How does a small protein grip a surface that mixes oily side chains, exposed backbone groups and charged loops? It has to cover the nonpolar parts while finding partners for the polar ones it shields from water. Here an 84-residue minibinder faces that problem on a LOG family protein from Porphyromonas gingivalis.

Target sequence: MKRFVSVIGPNKTKCSEELYLFGIDLGKYLIDLHWGIVCGGKFGFMEAVCKGARLSTEYDGFSTIGIIPELEKDEANDYCDFVLPTGLSFTRNFLVINASDYVIAAGGGAGTLSEISFAWQLKKTILCFSQYGGWSEKLAGVRIDNTCSNCILDLKELQDLKKYLPE

Starting binder: DVSLEELLKAQRKFIRAFFKFLSLFGSKKITKEEFAEQFNKHPEEGRELSEALAEFAKVAGEKNPDSGGKLAESFNEQFLKNVR

Here is the predicted structure of the unmutated complex.
């Protein structure tokens, strides 16, 4: 079965140039590993990851799904292969997390924090890249409470993904 | 009022049907034309996906009346109508 991972991180205004470039590398790497991407479909880190996916030789034209809070698909970044316009505003964030058993996070503010917390409540496998600040860094390696027996995973480099994403 | 739990349950059913349908292509590159052709070639999987989309659209529409119509419209426009 074709597999997808949820990817979360900051929108344009909170996405540094360094984090954007990492998003491109992450997107390419995930497609190279034969994993598709579900994201919030907007800009910043979400756009970077969708853009990076298209750089992979394994890109198949249905590699990225953008779940956007608006009603019109043209509100998405230019790199999503499939856009799901929900009109559900803040509730759309739960749909992004719910779409996969695996959630990858990098950087991020309060929106990312809430999404990581929701992923924890849903007992998702949460993989935080800890080098780009934000709540992903603060929560990497943390056990938030007794809901999950394992900690949020702390990833330092892309190759660490091979340890946790099943082949 | 539709609970978040009901919305997430309907979405999971749709997402599973969608990923199952995408798996019919194996690892091959997929165009929108080929997606539509596979829908005709695999009527049982296509029906399962269409029914799951309709249920998800209905539940989303109970949360926001505009959402159900837009979910179904967007899927049909991107995958089941003529593509470039």
């Amino acid at each position: 079965m074709k597999r997808f991972v949820s990817v979360i991180g900051p929108n344009k205004t909170k996405c540094s140039e360094e984090l954007y470039l990492f998003g491109i590398d992450l997107g390419k790497y995930l497609i190279d590993l034969h994993w598709g991407i579900v994201c919030g479909g907007k800009f910043g880190f979400m756009e970077a990851v969708c853009k990076g996916a298209r750089l992979s030789t394994e890109y198949d034209g249905f590699s990225t799904i953008g779940i956007i809070p608006e009603l019109e698909k043209d509100e998405a970044n230019d790199y999503c292969d499939f856009v799901l316009p929900t009109g559900l505003s803040f509730t759309r964030n739960f749909l992004v997390i719910n779409a996969s058993d695996y959630v990858i996070a990098a950087g991020g503010g309060a929106g990312t924090l809430s999404e990581i917390s929701f992923a924890w409540q849903l007992k998702k496998t949460i993989l935080c890249f800890s080098q780009y600040g934000g709540w992903s860094e603060k929560l990497a390696g943390v056990r938030i409470d007794n809901t999950c027996s394992n900690c949020i995973l702390d990833l330092k480099e892309l190759q660490d993904l091979k340890k946790y994403l099943p082949e | 009022d539709v609970s978040l739990e009901e919305l997430l349950k309907a979405q999971r059913k749709f997402i599973r049907a969608f990923f199952k349908f995408l798996s019919l292509f194996g690892s091959k590159k997929i165009t929108k034309e080929e997606f539509a052709e596979q829908f005709n070639k695999h009527p049982e999987e296509g029906r399962e996906l269409s029914e799951a989309l309709a249920e998800f659209a209905k539940v989303a529409g109970e949360k926001n009346p505009d959402s159900g119509g837009k979910l179904a419209e967007s899927f049909n426009e991107q995958f089941l109508k003529n593509v470039r």

All structures and binding effects here are computed, and only experiments could confirm them. Each round mutates the baseline, the best design so far, and is compared with it.

What does F79L do in the binder's fourth helix?

Result: It is predicted to strengthen binding and joins the baseline. Phe79 lies against target Phe62 and Phe82, whereas leucine keeps only Phe62. The smaller side chain may fit more comfortably, though the contacts alone do not explain the gain.

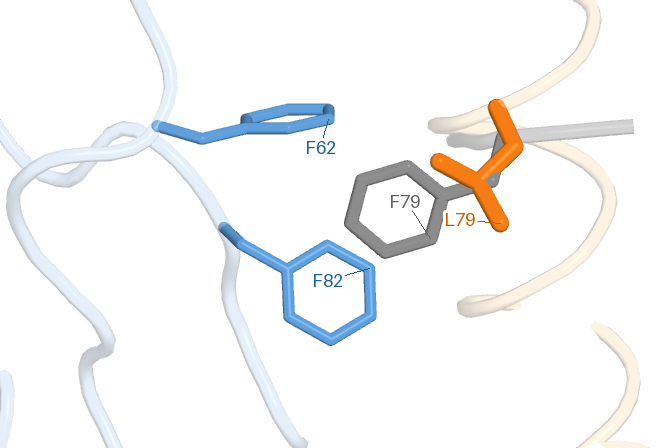
F79L beside target Phe62 and Phe82, with the old side chain gray, the new one orange and target residues blue. Dashes in these pictures mark polar contacts in a single prediction; the text goes by what most predictions agree on, which may be fewer bonds.

How does the loop mutation K28R fare?

Result: Predicted binding is essentially unchanged, so Lys28 stays. Both positive side chains only graze target Asp60, which probably leaves little to gain or lose.

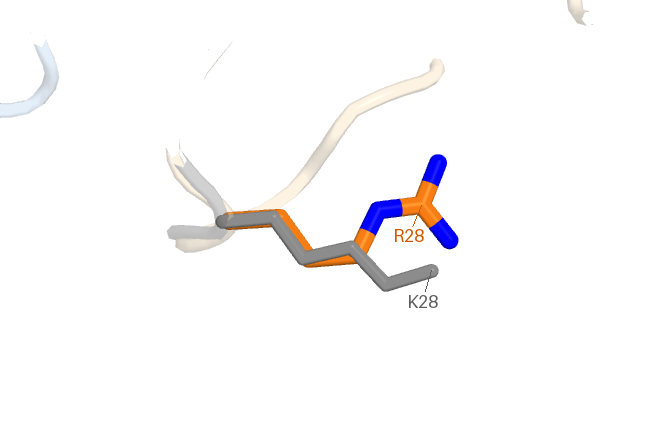
K28R, with no target residue near enough to be drawn.

What follows from F14M in the first helix?

Result: It is expected to hurt considerably. Phe14 rests on target Leu84, which methionine hardly reaches, and binder Ile30 and Leu79 both lose target Phe62. The rigid ring may brace the surrounding interface.

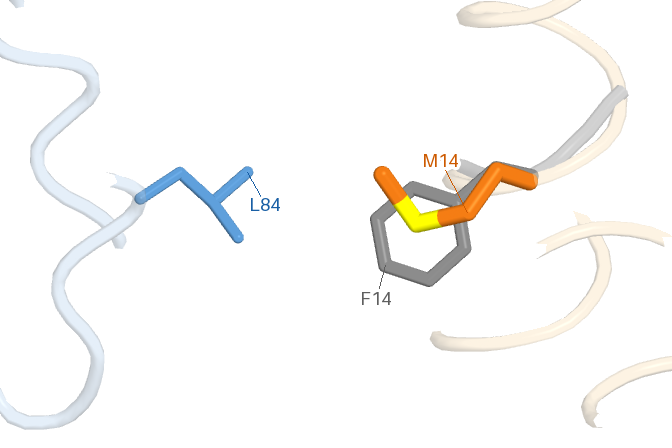
F14M beside target Leu84.

What about F35W in the second helix?

Result: Binding is predicted to weaken sharply. Tryptophan still meets target Phe62, but the binder shifts, and its Leu4, Leu7 and Leu8 give up contacts with target Phe94 or Leu95. The larger ring seems hard to accommodate in the original pose.

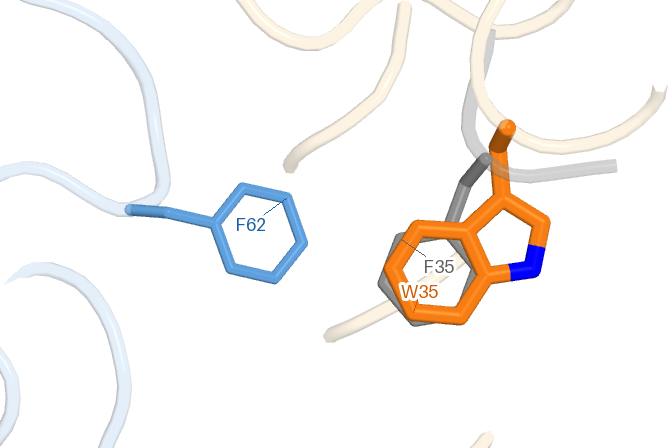
F35W near target Phe62, with the old binder overlaid on the new pose.

What happens with L22R in the first helix?

Result: Predicted binding holds about level, and Leu22 stays. Arginine keeps target Phe62 and forms a salt bridge with Asp60, but leaves Lys2 and Phe4. The new charge pair may simply offset the lost packing.

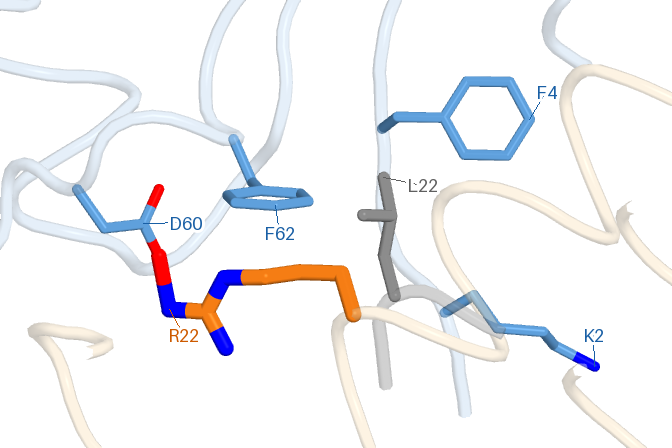
L22R among target Lys2, Phe4, Asp60 and Phe62.

How does the pair S23R+F35Y perform?

Result: It is predicted to weaken binding greatly. Arg23 still touches target Met1 but lacks serine's hydrogen bond to the Lys2 backbone, and Tyr35 has no lasting hold on Phe62. The binder shifts, shedding contacts with target Phe94 and Leu95. This echoes F35W, though either mutation could be responsible.

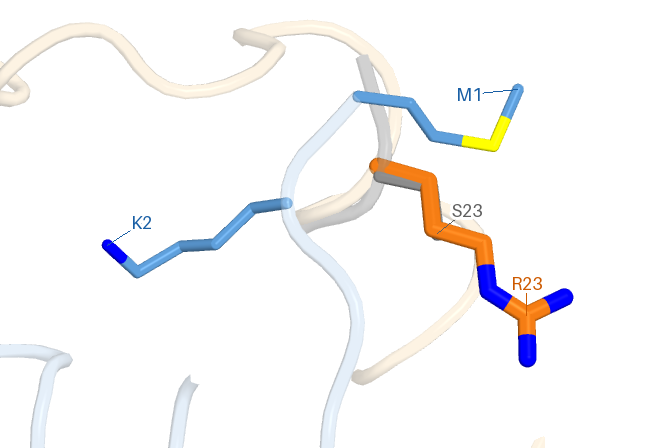
S23R near target Met1 and Lys2, with the old binder overlaid on the new pose.

What does Q11S+F19R do to the first helix?

Result: The pair is expected to hurt badly. Gln11 hydrogen-bonds to target Asn98 and the Leu95 backbone, and the shorter serine makes neither bond. Arg19 trades target Met1 for Lys2 and Arg3, bringing positive charges together. Both changes are plausible costs.

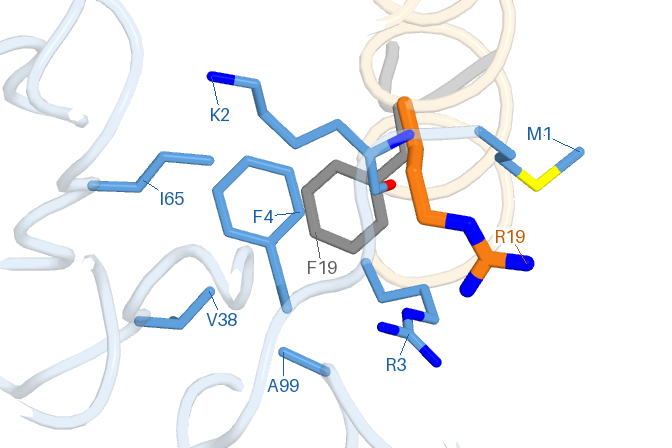
F19R with target residues including Met1, Lys2, Arg3 and Phe4.

And S67R+E77L in the fourth helix?

Result: A large loss of binding is predicted. Arg67 keeps serine's hydrogen bond to the target Thr86 backbone and adds packing on Leu71, Thr86 and Leu88, but neighboring binder Asn64 and Asp66 lose contacts. Leu77 drops glutamate's faint touch on target Lys73. Crowding or the lost negative charge could be to blame.

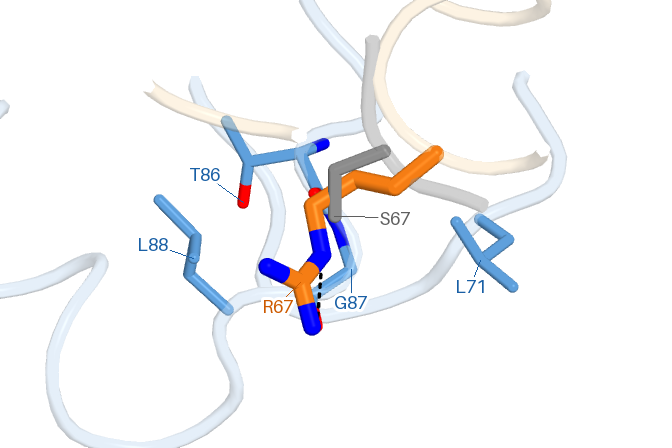
S67R beside target Leu71, Thr86, Gly87 and Leu88.

What comes of I15F+F19E in the first helix?

Result: Together they are expected to help, and both enter the baseline. Ile15 touches only target Ala99, while phenylalanine also reaches Val38, Ile65, Ile67 and Leu84, apparently filling a hydrophobic hollow. Glu19 leaves target Met1, hydrogen-bonds to the Phe4 backbone and lies against Lys2 and Arg3, where negative charge should be welcome. Their separate contributions are unknown.

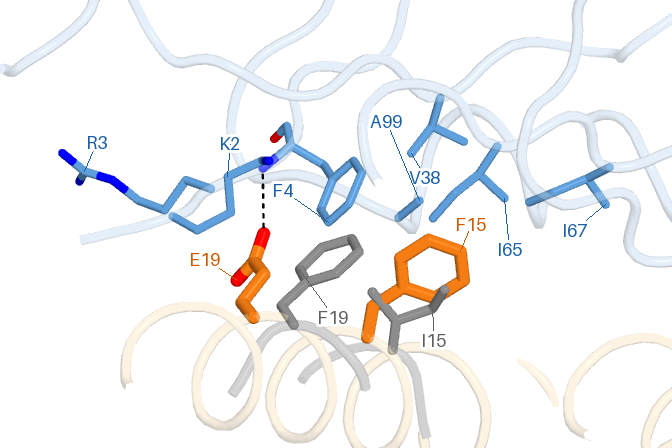
I15F+F19E among target Lys2, Arg3, Phe4, Val38, Ile65, Ile67 and Ala99.

What does N82H do near the binder's C-terminus?

Result: It is predicted to strengthen binding and is carried forward. Histidine keeps asparagine's hydrogen bond to the target Gly61 backbone, drops the one to Asp81, and contacts target Phe82 as well as Phe62. A polar ring likely suits this meeting of backbone and aromatic groups.

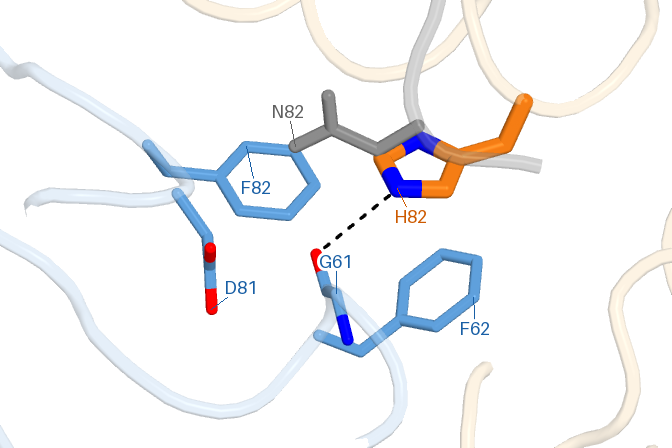
N82H among target Gly61, Phe62, Asp81 and Phe82.

How does L22R fare on this baseline?

Result: Here it is expected to hurt. Arginine keeps leucine's target partners, Lys2, Phe4 and Phe62, and hydrogen-bonds to the Lys2 backbone, but the earlier Asp60 salt bridge is absent. Binder Glu19 also loses target Lys2. A mutation's effect evidently can depend on its neighbors.

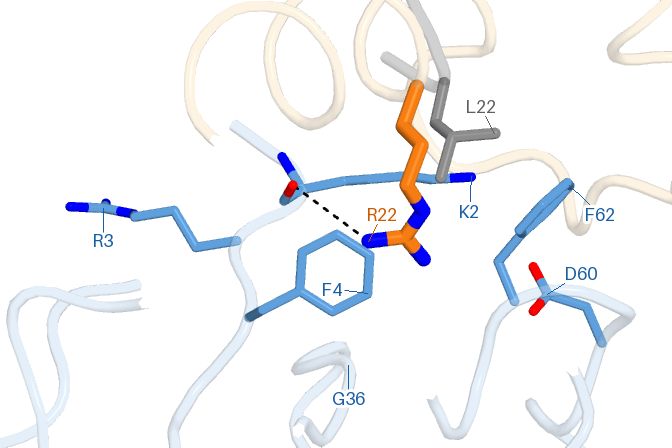
L22R near target Lys2, Phe4, Asp60 and Phe62.

What is the effect of F18M+I30V?

Result: Weaker binding is predicted. In the first helix, Phe18 covers target Phe4, Ile65 and Phe82, while methionine merely brushes Phe62 and Ile65. In the loop, Val30 keeps target Phe62 and gains a backbone bond to Gly61, but stops packing against Asp60. The missing ring is a plausible cause, though it is not tested alone.

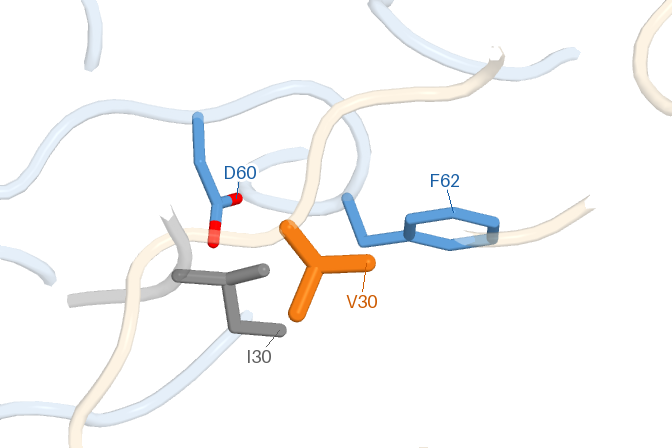
I30V beside target Asp60 and Phe62.

What about combining L22R+I30V?

Result: This pair is predicted to weaken binding too. Arg22 hydrogen-bonds to the target backbone at Lys2 and Phe62, while Val30 loses Asp60 entirely. Since L22R alone already lowers predicted binding, valine offers no rescue, but its own cost is unclear.

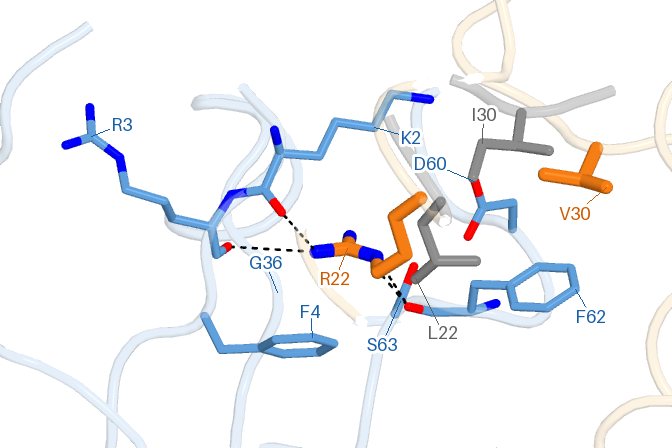
L22R+I30V near target Lys2, Phe4, Asp60 and Phe62.

What does Q78E change in the fourth helix?

Result: It is expected to make little difference, so Gln78 remains. Glutamate stays on target Phe82 and meets Asp81, but loses the hydrogen bond to the Val83 backbone. New packing by binder Ser67 and Leu71 may compensate.

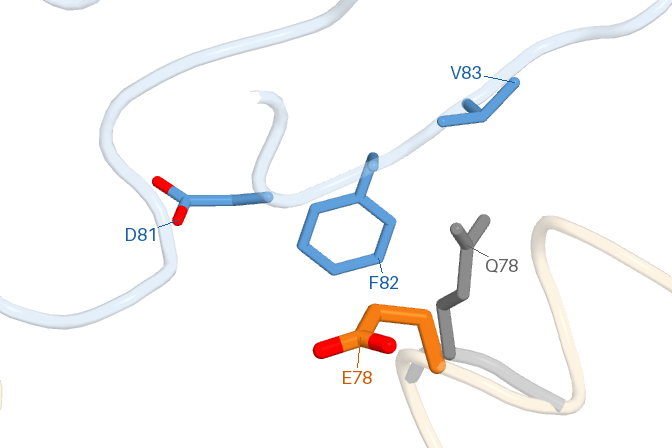
Q78E beside target Asp81, Phe82 and Val83.

How does R12K+L22R fare in the first helix?

Result: Predicted binding falls steeply. Lys12 preserves the salt bridge to target Asp101 but loses arginine's packing on Ala99 and Ser100 and its hydrogen bond to the Ala99 backbone. Arg22 no longer packs against target Phe62. The drop exceeds that of L22R alone, suggesting that position 12 supplies more than charge.

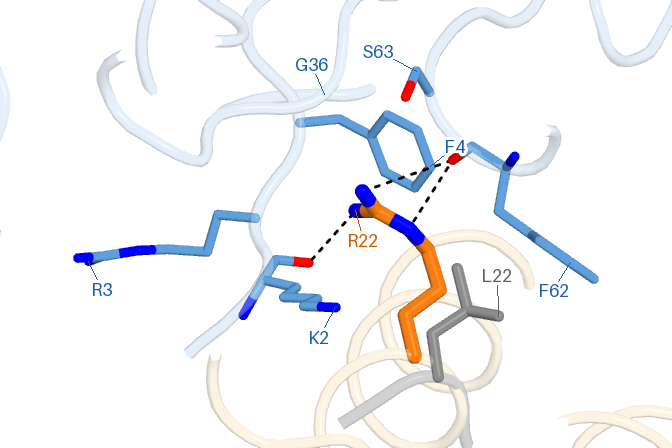
L22R near target Lys2, Arg3, Phe4 and Phe62.

What happens with the charge reversal R12E?

Result: It is expected to hurt. Glutamate removes a like-charge pairing with target Lys124, but forfeits the Asp101 salt bridge and the hold on Ala99 and Ser100, only skimming Asn98. Arginine's reach and hydrogen bonding seem worth the nearby repulsion.

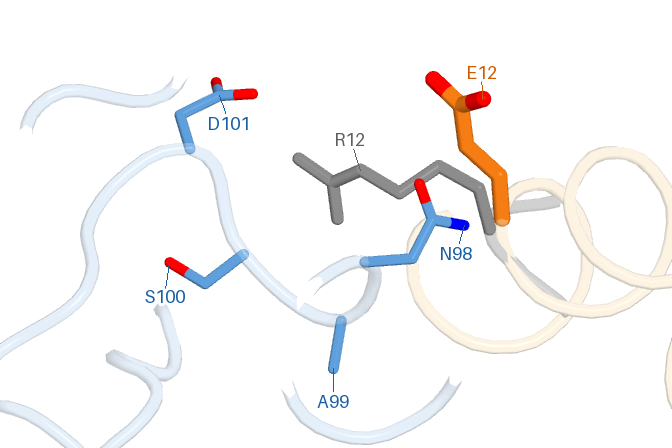
R12E near target Asn98, Ala99, Ser100 and Asp101.

What does L71G+L79V do in the fourth helix?

Result: The pair is predicted to weaken binding severely. Direct contacts change little: position 71 remains at the fringe of target Leu84 and Pro85, and Val79, like leucine in this baseline, touches Phe82. Elsewhere, binder Phe15 loses target Leu84 and Leu22 loses Phe62. Glycine and valine both favor helices less than leucine does, so the binder's own structure may suffer.

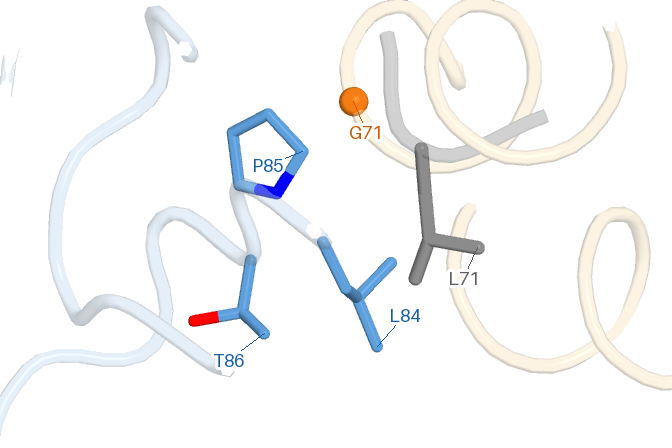
L71G beside target Leu84, Pro85 and Thr86.

The best design overall carries I15F+F19E+F79L+N82H. It is predicted to bind much more strongly than the start, with a confidently modelled interface.

Final binder: DVSLEELLKAQRKFFRAFEKFLSLFGSKKITKEEFAEQFNKHPEEGRELSEALAEFAKVAGEKNPDSGGKLAESFNEQLLKHVR

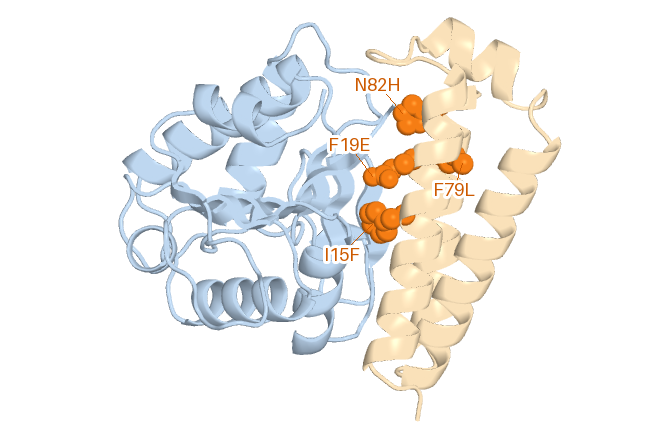
The final complex, with the target pale blue, the binder pale orange and the side chains that differ from the start as orange spheres.

So what does this target want? The predictions favor a hydrophobic first helix: binder Leu4, Leu7 and Leu8 against the target's Phe94 and Leu95 patch, a ring at 15 reaching Val38, Ile65 and Ile67, and Phe18 and Leu22 over Phe4. They also favor phenylalanine at binder positions 14 and 35, leucine at 79 and histidine at 82.

Around that core, the favored design matches polar groups closely: binder Gln11 with target Asn98, Arg12 with Asp101 and Ala99, and Glu19 beside Lys2 and Arg3. Support for positions 11, 15, 18 and 19 comes only from paired mutations. Binder positions 28 and 78 tolerate the similar residues tried.

The predictions disfavor a larger ring at 35, methionine in place of the first helix's rings, replacing Arg12, adding arginine at 22 in the improved design, and shrinking Leu71 and Leu79 together. Extra contacts at one position are no guarantee of better predicted binding, especially when neighbors lose theirs.